User: A lysine on one helix of my target, a P-II family nitrogen regulator from a Dehalococcoidia bacterium, is modelled among three aromatic side chains and a glutamate of an antibody Fv.

Target: MIKIEAVIKPEKATEIGMALMDAGVGGYFLSNVTGKGNEKGIEVTTGGTKKFRRATVPKTIITTVVDESQKEMVISILLKNAKTGDGEIGDGKIFISNVEEVIRVRTNERGKEAL

Starting Fv: VH: EVQLVQSGAEVKKPGASVKVSCKASGYTIIDYWMYWVRQAPGQGLEWIGEIKPFDGSTNFNEKFKSRATLTVDTSTSTAYLELSSLRSEDTAVYYCARGFVLRYWGQGTLVTVSS VL: DIQMTQSPSSLSASVGDRVTITCKASQNVKSVLAWFQQKPGKAPKGLIYSASRLQSGVPSRFSGSGSGTDFTLTISSLQPEDFATYYCQQQYSDLWTFGQGTKVEIK

Co-folded model of the target and the binder:
């Protein structure tokens, strides 16, 4: 089983979630986070001469666990959303990891059946 | 009961423009990507482009990019394809379709371009 | 551009026959491939997505297989309503492309 986590713009979460569900993904999670990447720094002066930069922006992590046969379709959906041109700053990132086992807490089902 | 109902057949002369409508019902049009596909008589299917109604962003088959415009009017739940500088080879049935897996299709709109 | 080539261009078959249609991509499309059925005068109908997953409401006699560049649509026991033209489509690249179609005719 594969866990896919995509860092996306918060305003894209609904349409990406709907595209995943429409394509037969069993479910997904959204987490609101702040992230740092390529940034337009904010230089501020406090107490006269001090400078510092704030570089975090609001992001959403959309997370789904899918069977291997769904992996590439999920990636293609996520990439199609992110490609609004030449891949602008903040278009997102996709993290792919193996999931050793999924266990449904209510029933103790394991593996694909627990999804 | 998702439905996509398209405007009626059009006859145009070369050099004119056509605007095909696709009225959506049974879902919230802003939440799903809309795709446009055409089929010349006796020929296969050709992807034209897509619109993401939430922010109006579009992607096009490069073949159509200079002549095609996709829009959505959320107040009437209607998507539009406008194709300009029509040629005889633009004679086709034009379809709208919803979702990455193209599960829901409009009935098609025949556009005939003849002198 | 990723070219999609279907084989055969047409075939004749009888009710009950097992029918196999192939689709070859000019480049690796992973498993991001769909199959459609189209009857004359109608819009296409989705059958298979992600190479092997059935669309909702599609009979289990339809199946898809393959990955990379070589894909197959199989109808295990052809029914009268299955006489149609079938198209494959890759959705892997930014430019979506369809195969040229395979017409399945009654023998």
């Amino acid at each position: 089983m594969i866990k896919i986590e995509a860092v996306i713009k918060p305003e894209k979460a609904t349409e990406i979630g709907m595209a995943l569900m429409d394509a037969g993904v069993g479910g997904y999670f959204l987490s609101n986070v702040t992230g740092k990447g390529n940034e337009k720094g904010i230089e501020v002066t406090t107490g006269g001469t001090k400078k510092f930069r704030r570089a975090t922006v609001p992001k959403t992590i959309i997370t789904t666990v899918v069977d291997e046969s769904q992996k590439e379709m999920v990636i293609s959906i996520l990439l199609k959303n992110a490609k609004t041109g030449d891949g602008e700053i903040g278009d997102g990132k996709i993290f792919i990891s193996n999931v050793e086992e999924v266990i449904r807490v209510r029933t103790n089902e394991r593996g694909k059946e627990a999804l | 009961e998702v439905q996509l109902v398209q405007s009626g057949a059009e006859v145009k002369k070369p050099g004119a423009s056509v605007k095909v409508s696709c009225k959506a019902s049974g879902y919230t049009i802003i939440d799903y990507w809309m795709y446009w596909v055409r089929q010349a008589p006796g020929q296969g299917l050709e992807w034209i482009g897509e619109i993401k109604p939430f922010d109006g962003s579009t992607n096009f088959n490069e073949k159509f990019k200079s002549r095609a415009t996709l829009t959505v009017d959320t107040s009437t739940s209607t998507a539009y394809l406008e194709l300009s500088s029509l040629r005889s080879e633009d004679t086709a049935v034009y379809y709208c379709a919803r979702g990455f897996v193209l599960r829901y299709w409009g009935q098609g709109t025949l556009v005939t371009v003849s002198s | 551009d990723i070219q999609m080539t279907q084989s055969p261009s047409s075939l004749s078959a009888s009710v009950g026959d097992r029918v196999t249609i192939t689709c070859k991509a000019s480049q690796n499309v992973k498993s991001v491939l769909a199959w459609f059925q189209q009857k004359p005068g109608k819009a296409p109908k989705g059958l298979i997505y992600s190479a092997s997953r059935l669309q909702s409401g599609v009979p289990s006699r339809f199946s898809g297989s393959g990955s990379g560049t070589d894909f197959t649509l199989t109808i295990s026991s052809l029914q009268p309503e299955d006489f149609a033209t079938y198209y494959c489509q890759q959705q892997y690249s930014d430019l979506w492309t369809f195969g040229q179609g395979t017409k399945v005719e009654i023998k």

How do they meet?

Expert: With each chain numbered sequentially, that lysine is target K80. It touches heavy-chain W33 and F100 and light-chain W96, and forms a salt bridge with heavy-chain E50. The heavy chain also reaches target E15, M18 and D22, while the light chain covers the area around target M73. All structures and outcomes here are computed predictions, not laboratory measurements. The reference is the best design so far, initially this one.

User: Estimate whether heavy-chain E50W with F100Y improves, impairs or maintains binding.

Expert: It likely impairs binding severely. In the reference, both positions engage target K80, and heavy-chain F100 also lies against target S76 and I77. This design has no reliable pose. Losing the salt bridge while adding bulk may explain that, but the mutations cannot be separated.

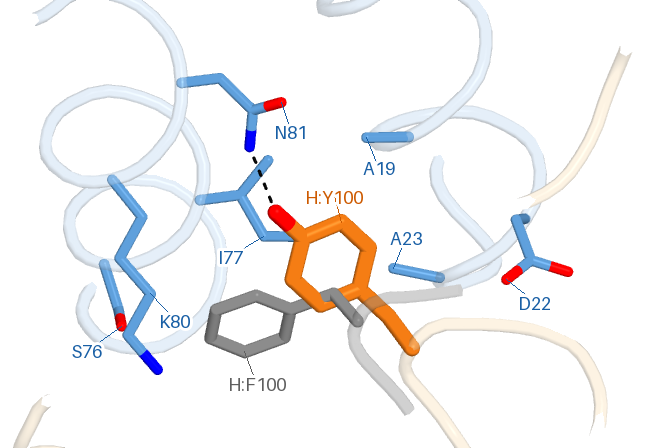
Heavy-chain F100Y near target S76, I77 and K80, with the old side chain gray, the new one orange and target residues blue. These views use one predicted model apiece and draw its polar contacts as dashes; a bond that most other predictions lack is treated as absent in the text.

User: Is heavy-chain R98K with light-chain R53K predicted to strengthen or weaken binding?

Expert: It is predicted to weaken it. Heavy-chain K98 keeps the salt bridge to target D22, which gains a hydrogen bond from the heavy-chain G99 backbone. Light-chain K53 stays against target Q70 and adds a hydrogen bond to target S69. These contacts do not explain the loss.

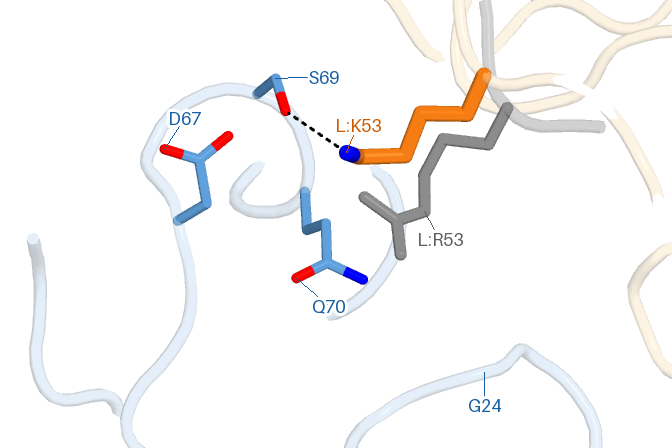
Light-chain R53K near target S69 and Q70.

User: Relative to the reference, is heavy-chain V101Y with light-chain W96E a tighter or looser binder?

Expert: Much looser, by prediction. Heavy-chain V101 in CDR-H3 normally meets target A23, and light-chain W96 in CDR-L3 flanks target K80. The design cannot be placed with confidence, so any attraction between glutamate and lysine apparently fails to rescue the pair.

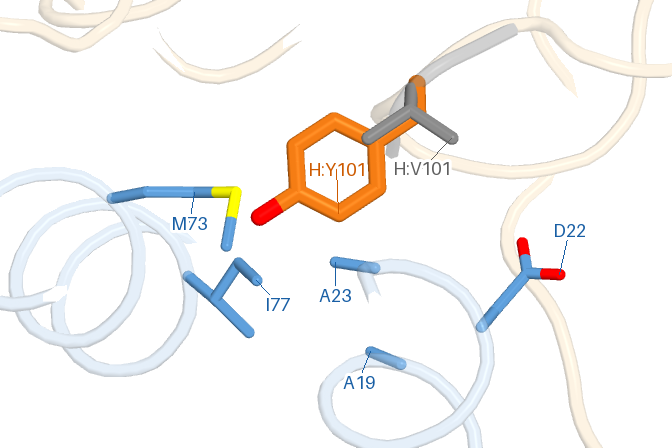
Heavy-chain V101Y, overlaid on the reference pose, near target A23 and M73.

User: Does heavy-chain F100M with Y104W bind less or more avidly?

Expert: Less avidly, the prediction says. Of these CDR-H3 residues, F100 rests on target S76, I77 and K80, while Y104 only grazes target D22. A flexible methionine may replace the ring poorly, but there is no dependable pose, and either mutation could be responsible.

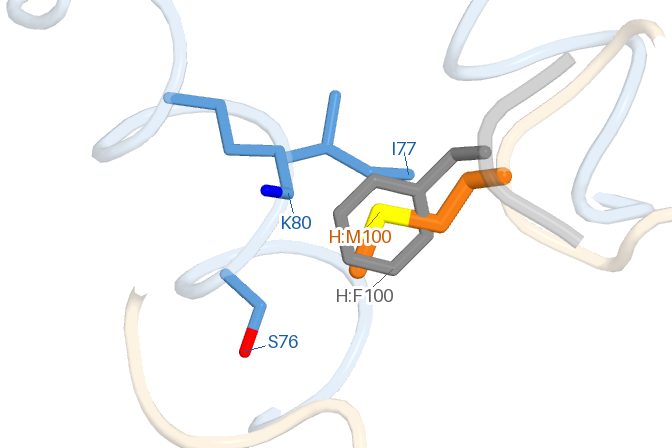
Heavy-chain F100M near target S76, I77 and K80.

User: Would light-chain V32D with R53G bind more weakly or more strongly?

Expert: Far more weakly, most likely, and no clear pose is predicted. Light-chain V32 in CDR-L1 contacts target E72, M73 and S76, and light-chain R53 in CDR-L2 contacts target Q70. Aspartate could repel target E72, while glycine leaves no side chain to pack.

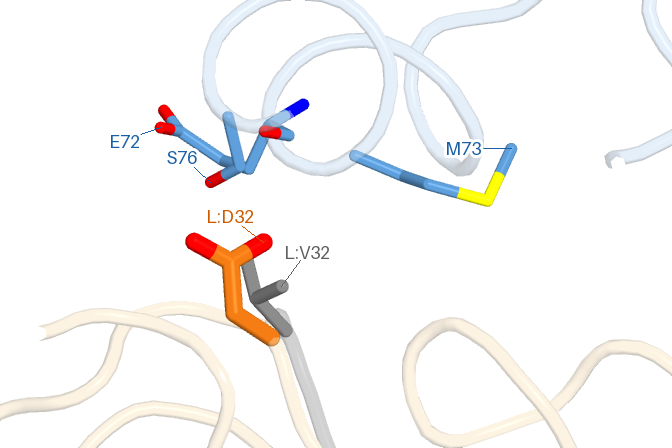
Light-chain V32D, overlaid on the reference pose, near target E72, M73 and S76.

User: Estimate how heavy-chain Y32L with S57N affects binding.

Expert: It likely improves binding, and this design becomes the reference. In CDR-H1, leucine keeps tyrosine's contacts with target M18 and D22 and adds target A19, perhaps fitting that largely nonpolar patch better. In CDR-H2, asparagine brushes target G85, where serine brushed target T84.

Elsewhere, heavy-chain D31 reaches target M18, and heavy-chain R103 hydrogen-bonds to the target D22 backbone. Heavy-chain K52 trades its bond to the target K80 backbone for a salt bridge with target E15. Heavy-chain W33 loses its bond to that glutamate, and heavy-chain E50 its packing against target K80. Neither mutation can take sole credit.

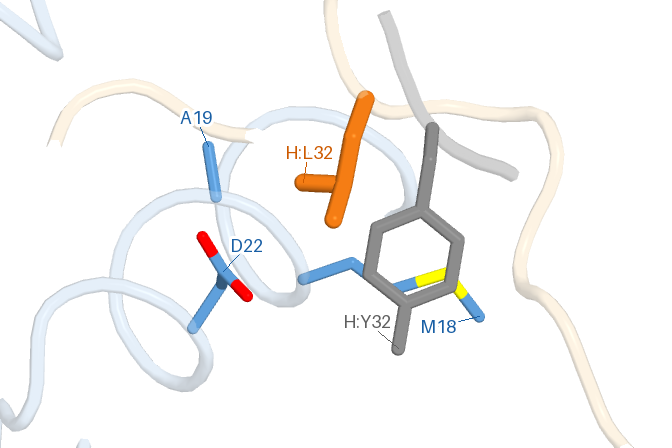
Heavy-chain Y32L near target M18, A19 and D22.

User: Is light-chain V32Y predicted to strengthen or weaken binding?

Expert: It is predicted to weaken it greatly. The valine sits against target E72, and with tyrosine no trustworthy pose emerges. Since this mutation stands alone, the position plausibly lacks room for a large ring.

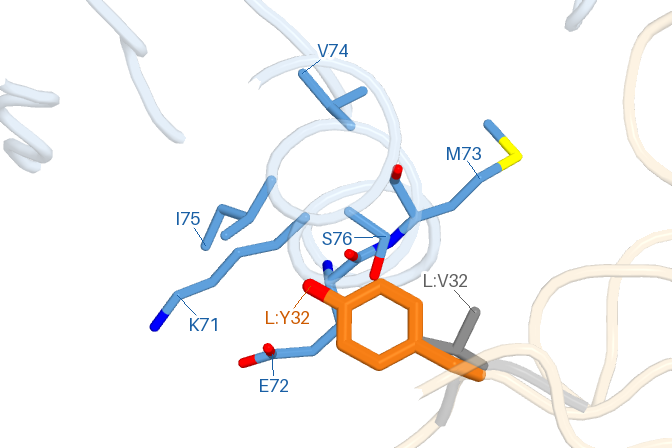
Light-chain V32Y, overlaid on the reference pose, near target E72, M73 and S76.

User: Is heavy-chain F100L with light-chain S52E tighter or looser than the reference?

Expert: It is modelled as far looser, with an uncertain pose. Heavy-chain F100 now spans target M73, S76, I77 and K80, whereas light-chain S52 hardly reaches target S69. That makes the lost ring a natural suspect, though the added charge may also matter.

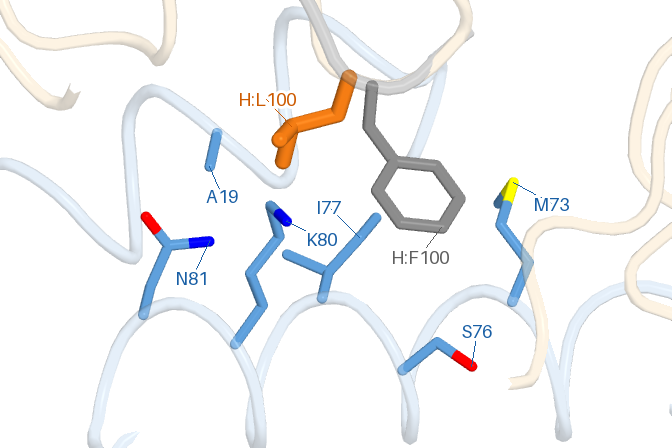
Heavy-chain F100L near target M73, S76, I77 and K80.

User: Does heavy-chain W33Y with F100Y bind less or more avidly?

Expert: Less avidly, by prediction. Heavy-chain Y33 keeps target K80 but lacks tryptophan's hydrogen bond to target N81, whose backbone also loses heavy-chain K52. Heavy-chain Y100 retains target I77 and K80 and bonds through its backbone to target D22, but gives up target M73 and S76. Staying aromatic at both positions seems insufficient.

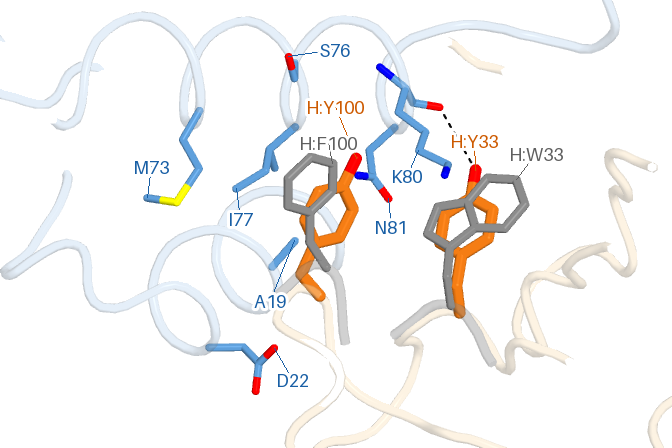
Heavy-chain W33Y and F100Y near target D22, I77, K80 and N81.

User: Would heavy-chain W33I bind more weakly or more strongly?

Expert: Probably neither; predicted binding is roughly equal, so the reference stays. Isoleucine still packs against target K80, without the hydrogen bond to target N81. Heavy-chain K52 exchanges its target E15 salt bridge for bonds to the target K80 and K83 backbones, and heavy-chain E50 regains packing against target K80. These adjustments may compensate.

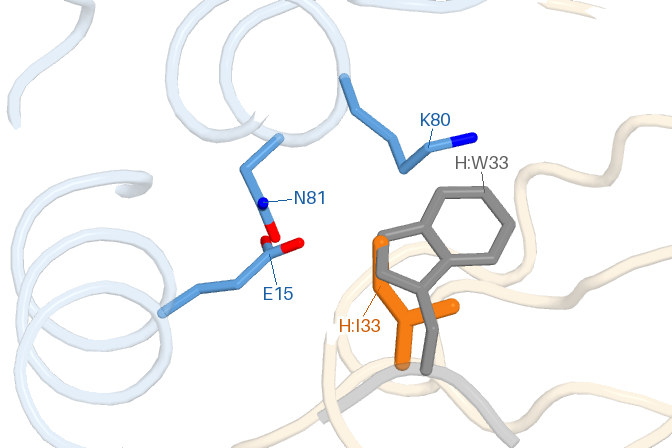
Heavy-chain W33I near target E15, K80 and N81.

User: Estimate the effect of heavy-chain L32F with V101H.

Expert: It likely impairs binding. Phenylalanine keeps target D22 but loses target M18 and A19. Histidine retains valine's contact with target A23, bonds to its backbone and reaches target M73. The pose shifts, taking heavy-chain W33 from target K80 and N81 to target A19 and D22, and heavy-chain D31 off target M18. The larger side chains may force this rearrangement.

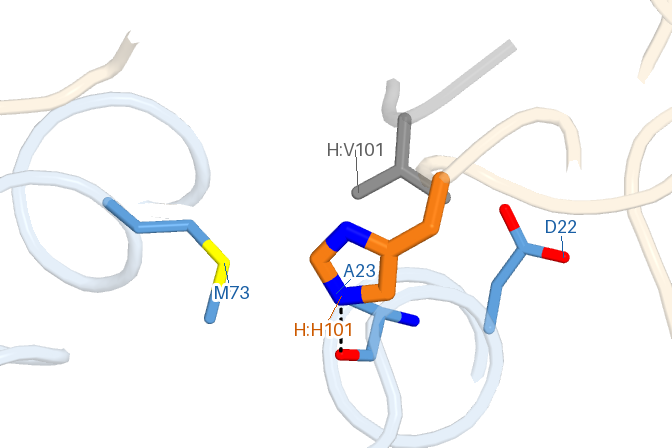
Heavy-chain V101H near target D22, A23 and M73.

User: Is light-chain Y49L predicted to strengthen or weaken binding?

Expert: It is predicted to weaken it. Either side chain at this framework position touches target M73, but with leucine, heavy-chain F100 no longer does. The tyrosine may help organize packing around that methionine.

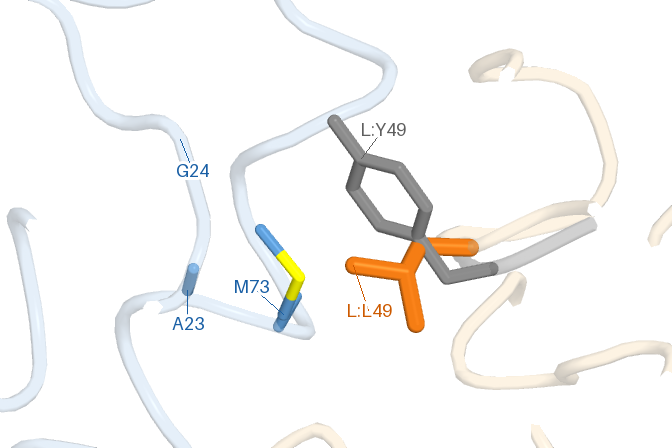
Light-chain Y49L near target A23, G24 and M73.

User: Is heavy-chain F54R a tighter or looser binder?

Expert: Tighter, as modelled, and it becomes the reference. Phenylalanine in CDR-H2 simply lies against target E15, whereas arginine forms a salt bridge with it. No other contact changes, so matching the glutamate's charge is the likely benefit.

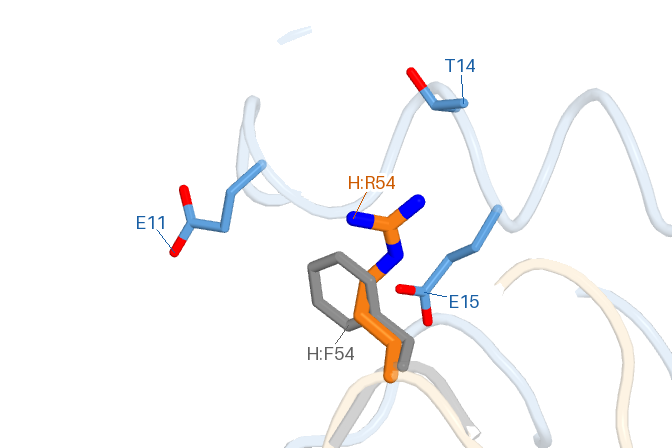
Heavy-chain F54R near target E11, T14 and E15.

User: Does light-chain S31T with Q91S bind less or more avidly?

Expert: More avidly, by prediction, and both mutations join the reference. Threonine skims target S69 and E72, as serine did. Light-chain S91 just reaches target S76, where glutamine had no stable contact. Heavy-chain R98 regains its starting salt bridge to target D22, so the benefit may be indirect; the local contacts explain little.

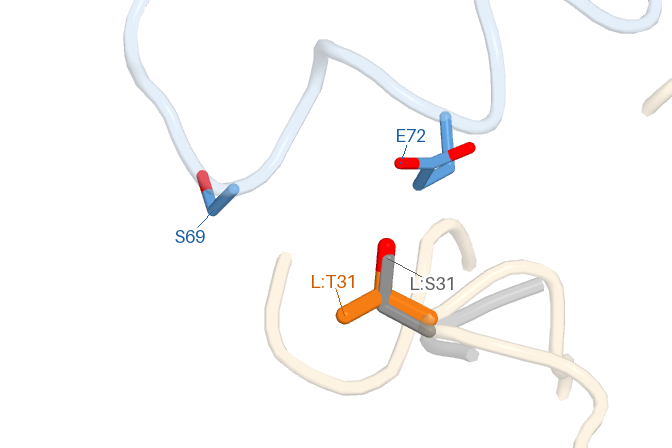
Light-chain S31T near target S69 and E72.

User: Would heavy-chain W33I with D55E bind more weakly or more strongly?

Expert: Probably neither; expected binding is about equal, and neither mutation is kept. Isoleucine again holds target K80 and loses target N81, while heavy-chain K52 again leaves target E15. Unlike the aspartate, heavy-chain E55 forms a salt bridge with target K12, but it also approaches target E15, so attraction and repulsion may cancel.

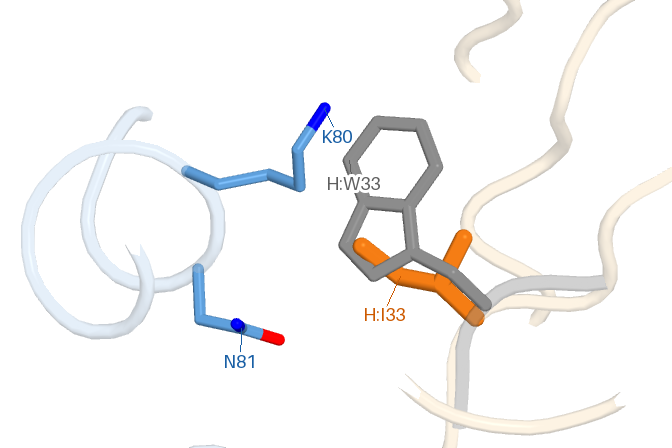
Heavy-chain W33I near target K80 and N81.

User: Estimate whether heavy-chain N57E with light-chain R53F improves, impairs or maintains binding.

Expert: It likely impairs it. Heavy-chain N57 now hydrogen-bonds to the target G85 backbone, which glutamate merely brushes. Phenylalanine lies against target D67, S69 and Q70 but cannot make arginine's hydrogen bond to target S69. The lost bonds may outweigh both the added packing and a new bond from light-chain T31 to that serine's backbone.

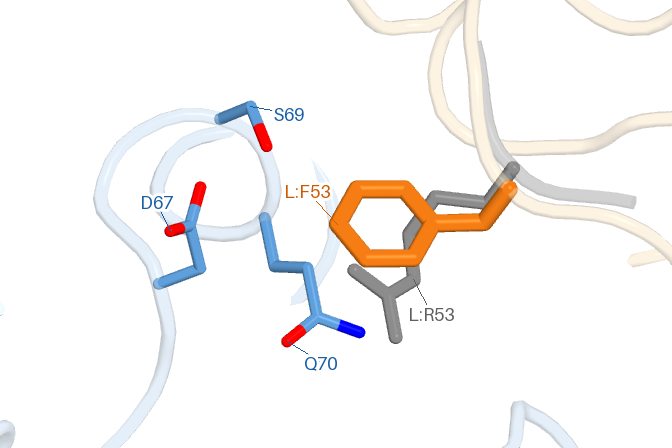
Light-chain R53F near target D67, S69 and Q70.

User: Is heavy-chain R98N with light-chain S91F predicted to strengthen or weaken binding?

Expert: It is predicted to weaken it sharply. The short, neutral asparagine loses the salt bridge to target D22, although the heavy-chain F100 backbone gains a bond there. Phenylalanine swaps a marginal contact with target S76 for one with target M73. The missing charge is a plausible cause, but the added bulk could contribute.

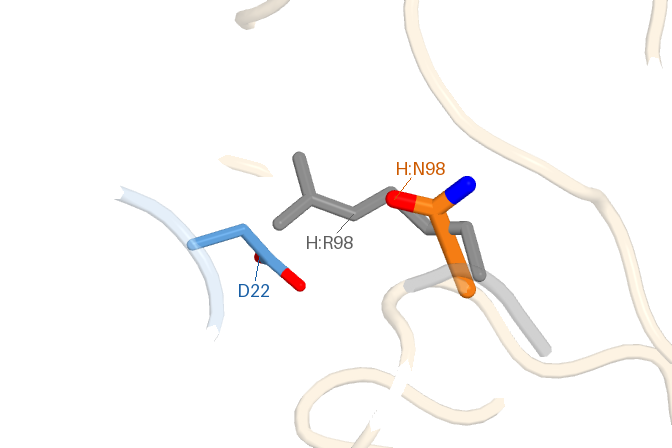
Heavy-chain R98N near target D22.

User: Is heavy-chain R54G with R103E tighter or looser than the reference?

Expert: It is expected to be looser. Glycine gives up the salt bridge to target E15, and glutamate loses arginine's hydrogen bond to the target D22 backbone. Heavy-chain D31 and D55 now lie near target E15, and heavy-chain V101 leaves target A23. Removing positive charge probably suits this acidic helix poorly.

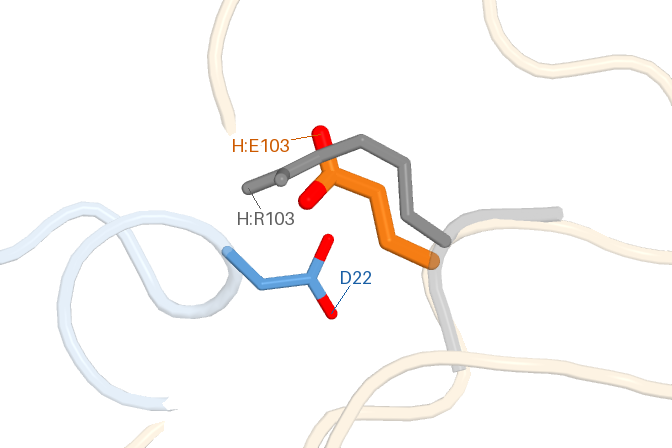
Heavy-chain R103E near target D22.

User: Which design is best overall?

Expert: The one carrying heavy-chain Y32L, F54R and S57N with light-chain S31T and Q91S. It is predicted to bind far better than the start, with a confidently modelled interface.

Final Fv: VH: EVQLVQSGAEVKKPGASVKVSCKASGYTIIDLWMYWVRQAPGQGLEWIGEIKPRDGNTNFNEKFKSRATLTVDTSTSTAYLELSSLRSEDTAVYYCARGFVLRYWGQGTLVTVSS VL: DIQMTQSPSSLSASVGDRVTITCKASQNVKTVLAWFQQKPGKAPKGLIYSASRLQSGVPSRFSGSGSGTDFTLTISSLQPEDFATYYCQQSYSDLWTFGQGTKVEIK

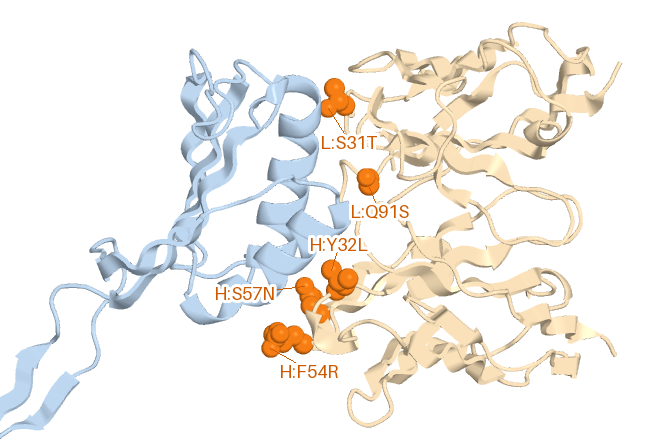
The final complex, with the target pale blue, the binder pale orange and side chains that differ from the start as orange spheres.

User: What does this target want from a binder?

Expert: The predictions favor positive charge facing target E15 and D22, from heavy-chain K52, R54, R98 and R103. Only the arginine at heavy-chain 54 has its benefit shown in isolation. Nearby, they favor heavy-chain L32 against target M18 and A19, and a compact heavy-chain V101 against target A23, though both were changed only in pairs.

Around target K80, the favored arrangement combines acidic heavy-chain E50 with hydrophobic packing from heavy-chain F100 and either tryptophan or isoleucine at heavy-chain 33. Around target E72 and M73, it uses a small light-chain V32 and an aromatic light-chain Y49. Heavy-chain N57 and light-chain R53 supply hydrogen bonds at the edges.

The clearest things to avoid are tyrosine at light-chain 32 and leucine at light-chain 49. Paired mutations also caution against replacing heavy-chain F100 or light-chain R53, or removing the arginines that face the target's acidic helix.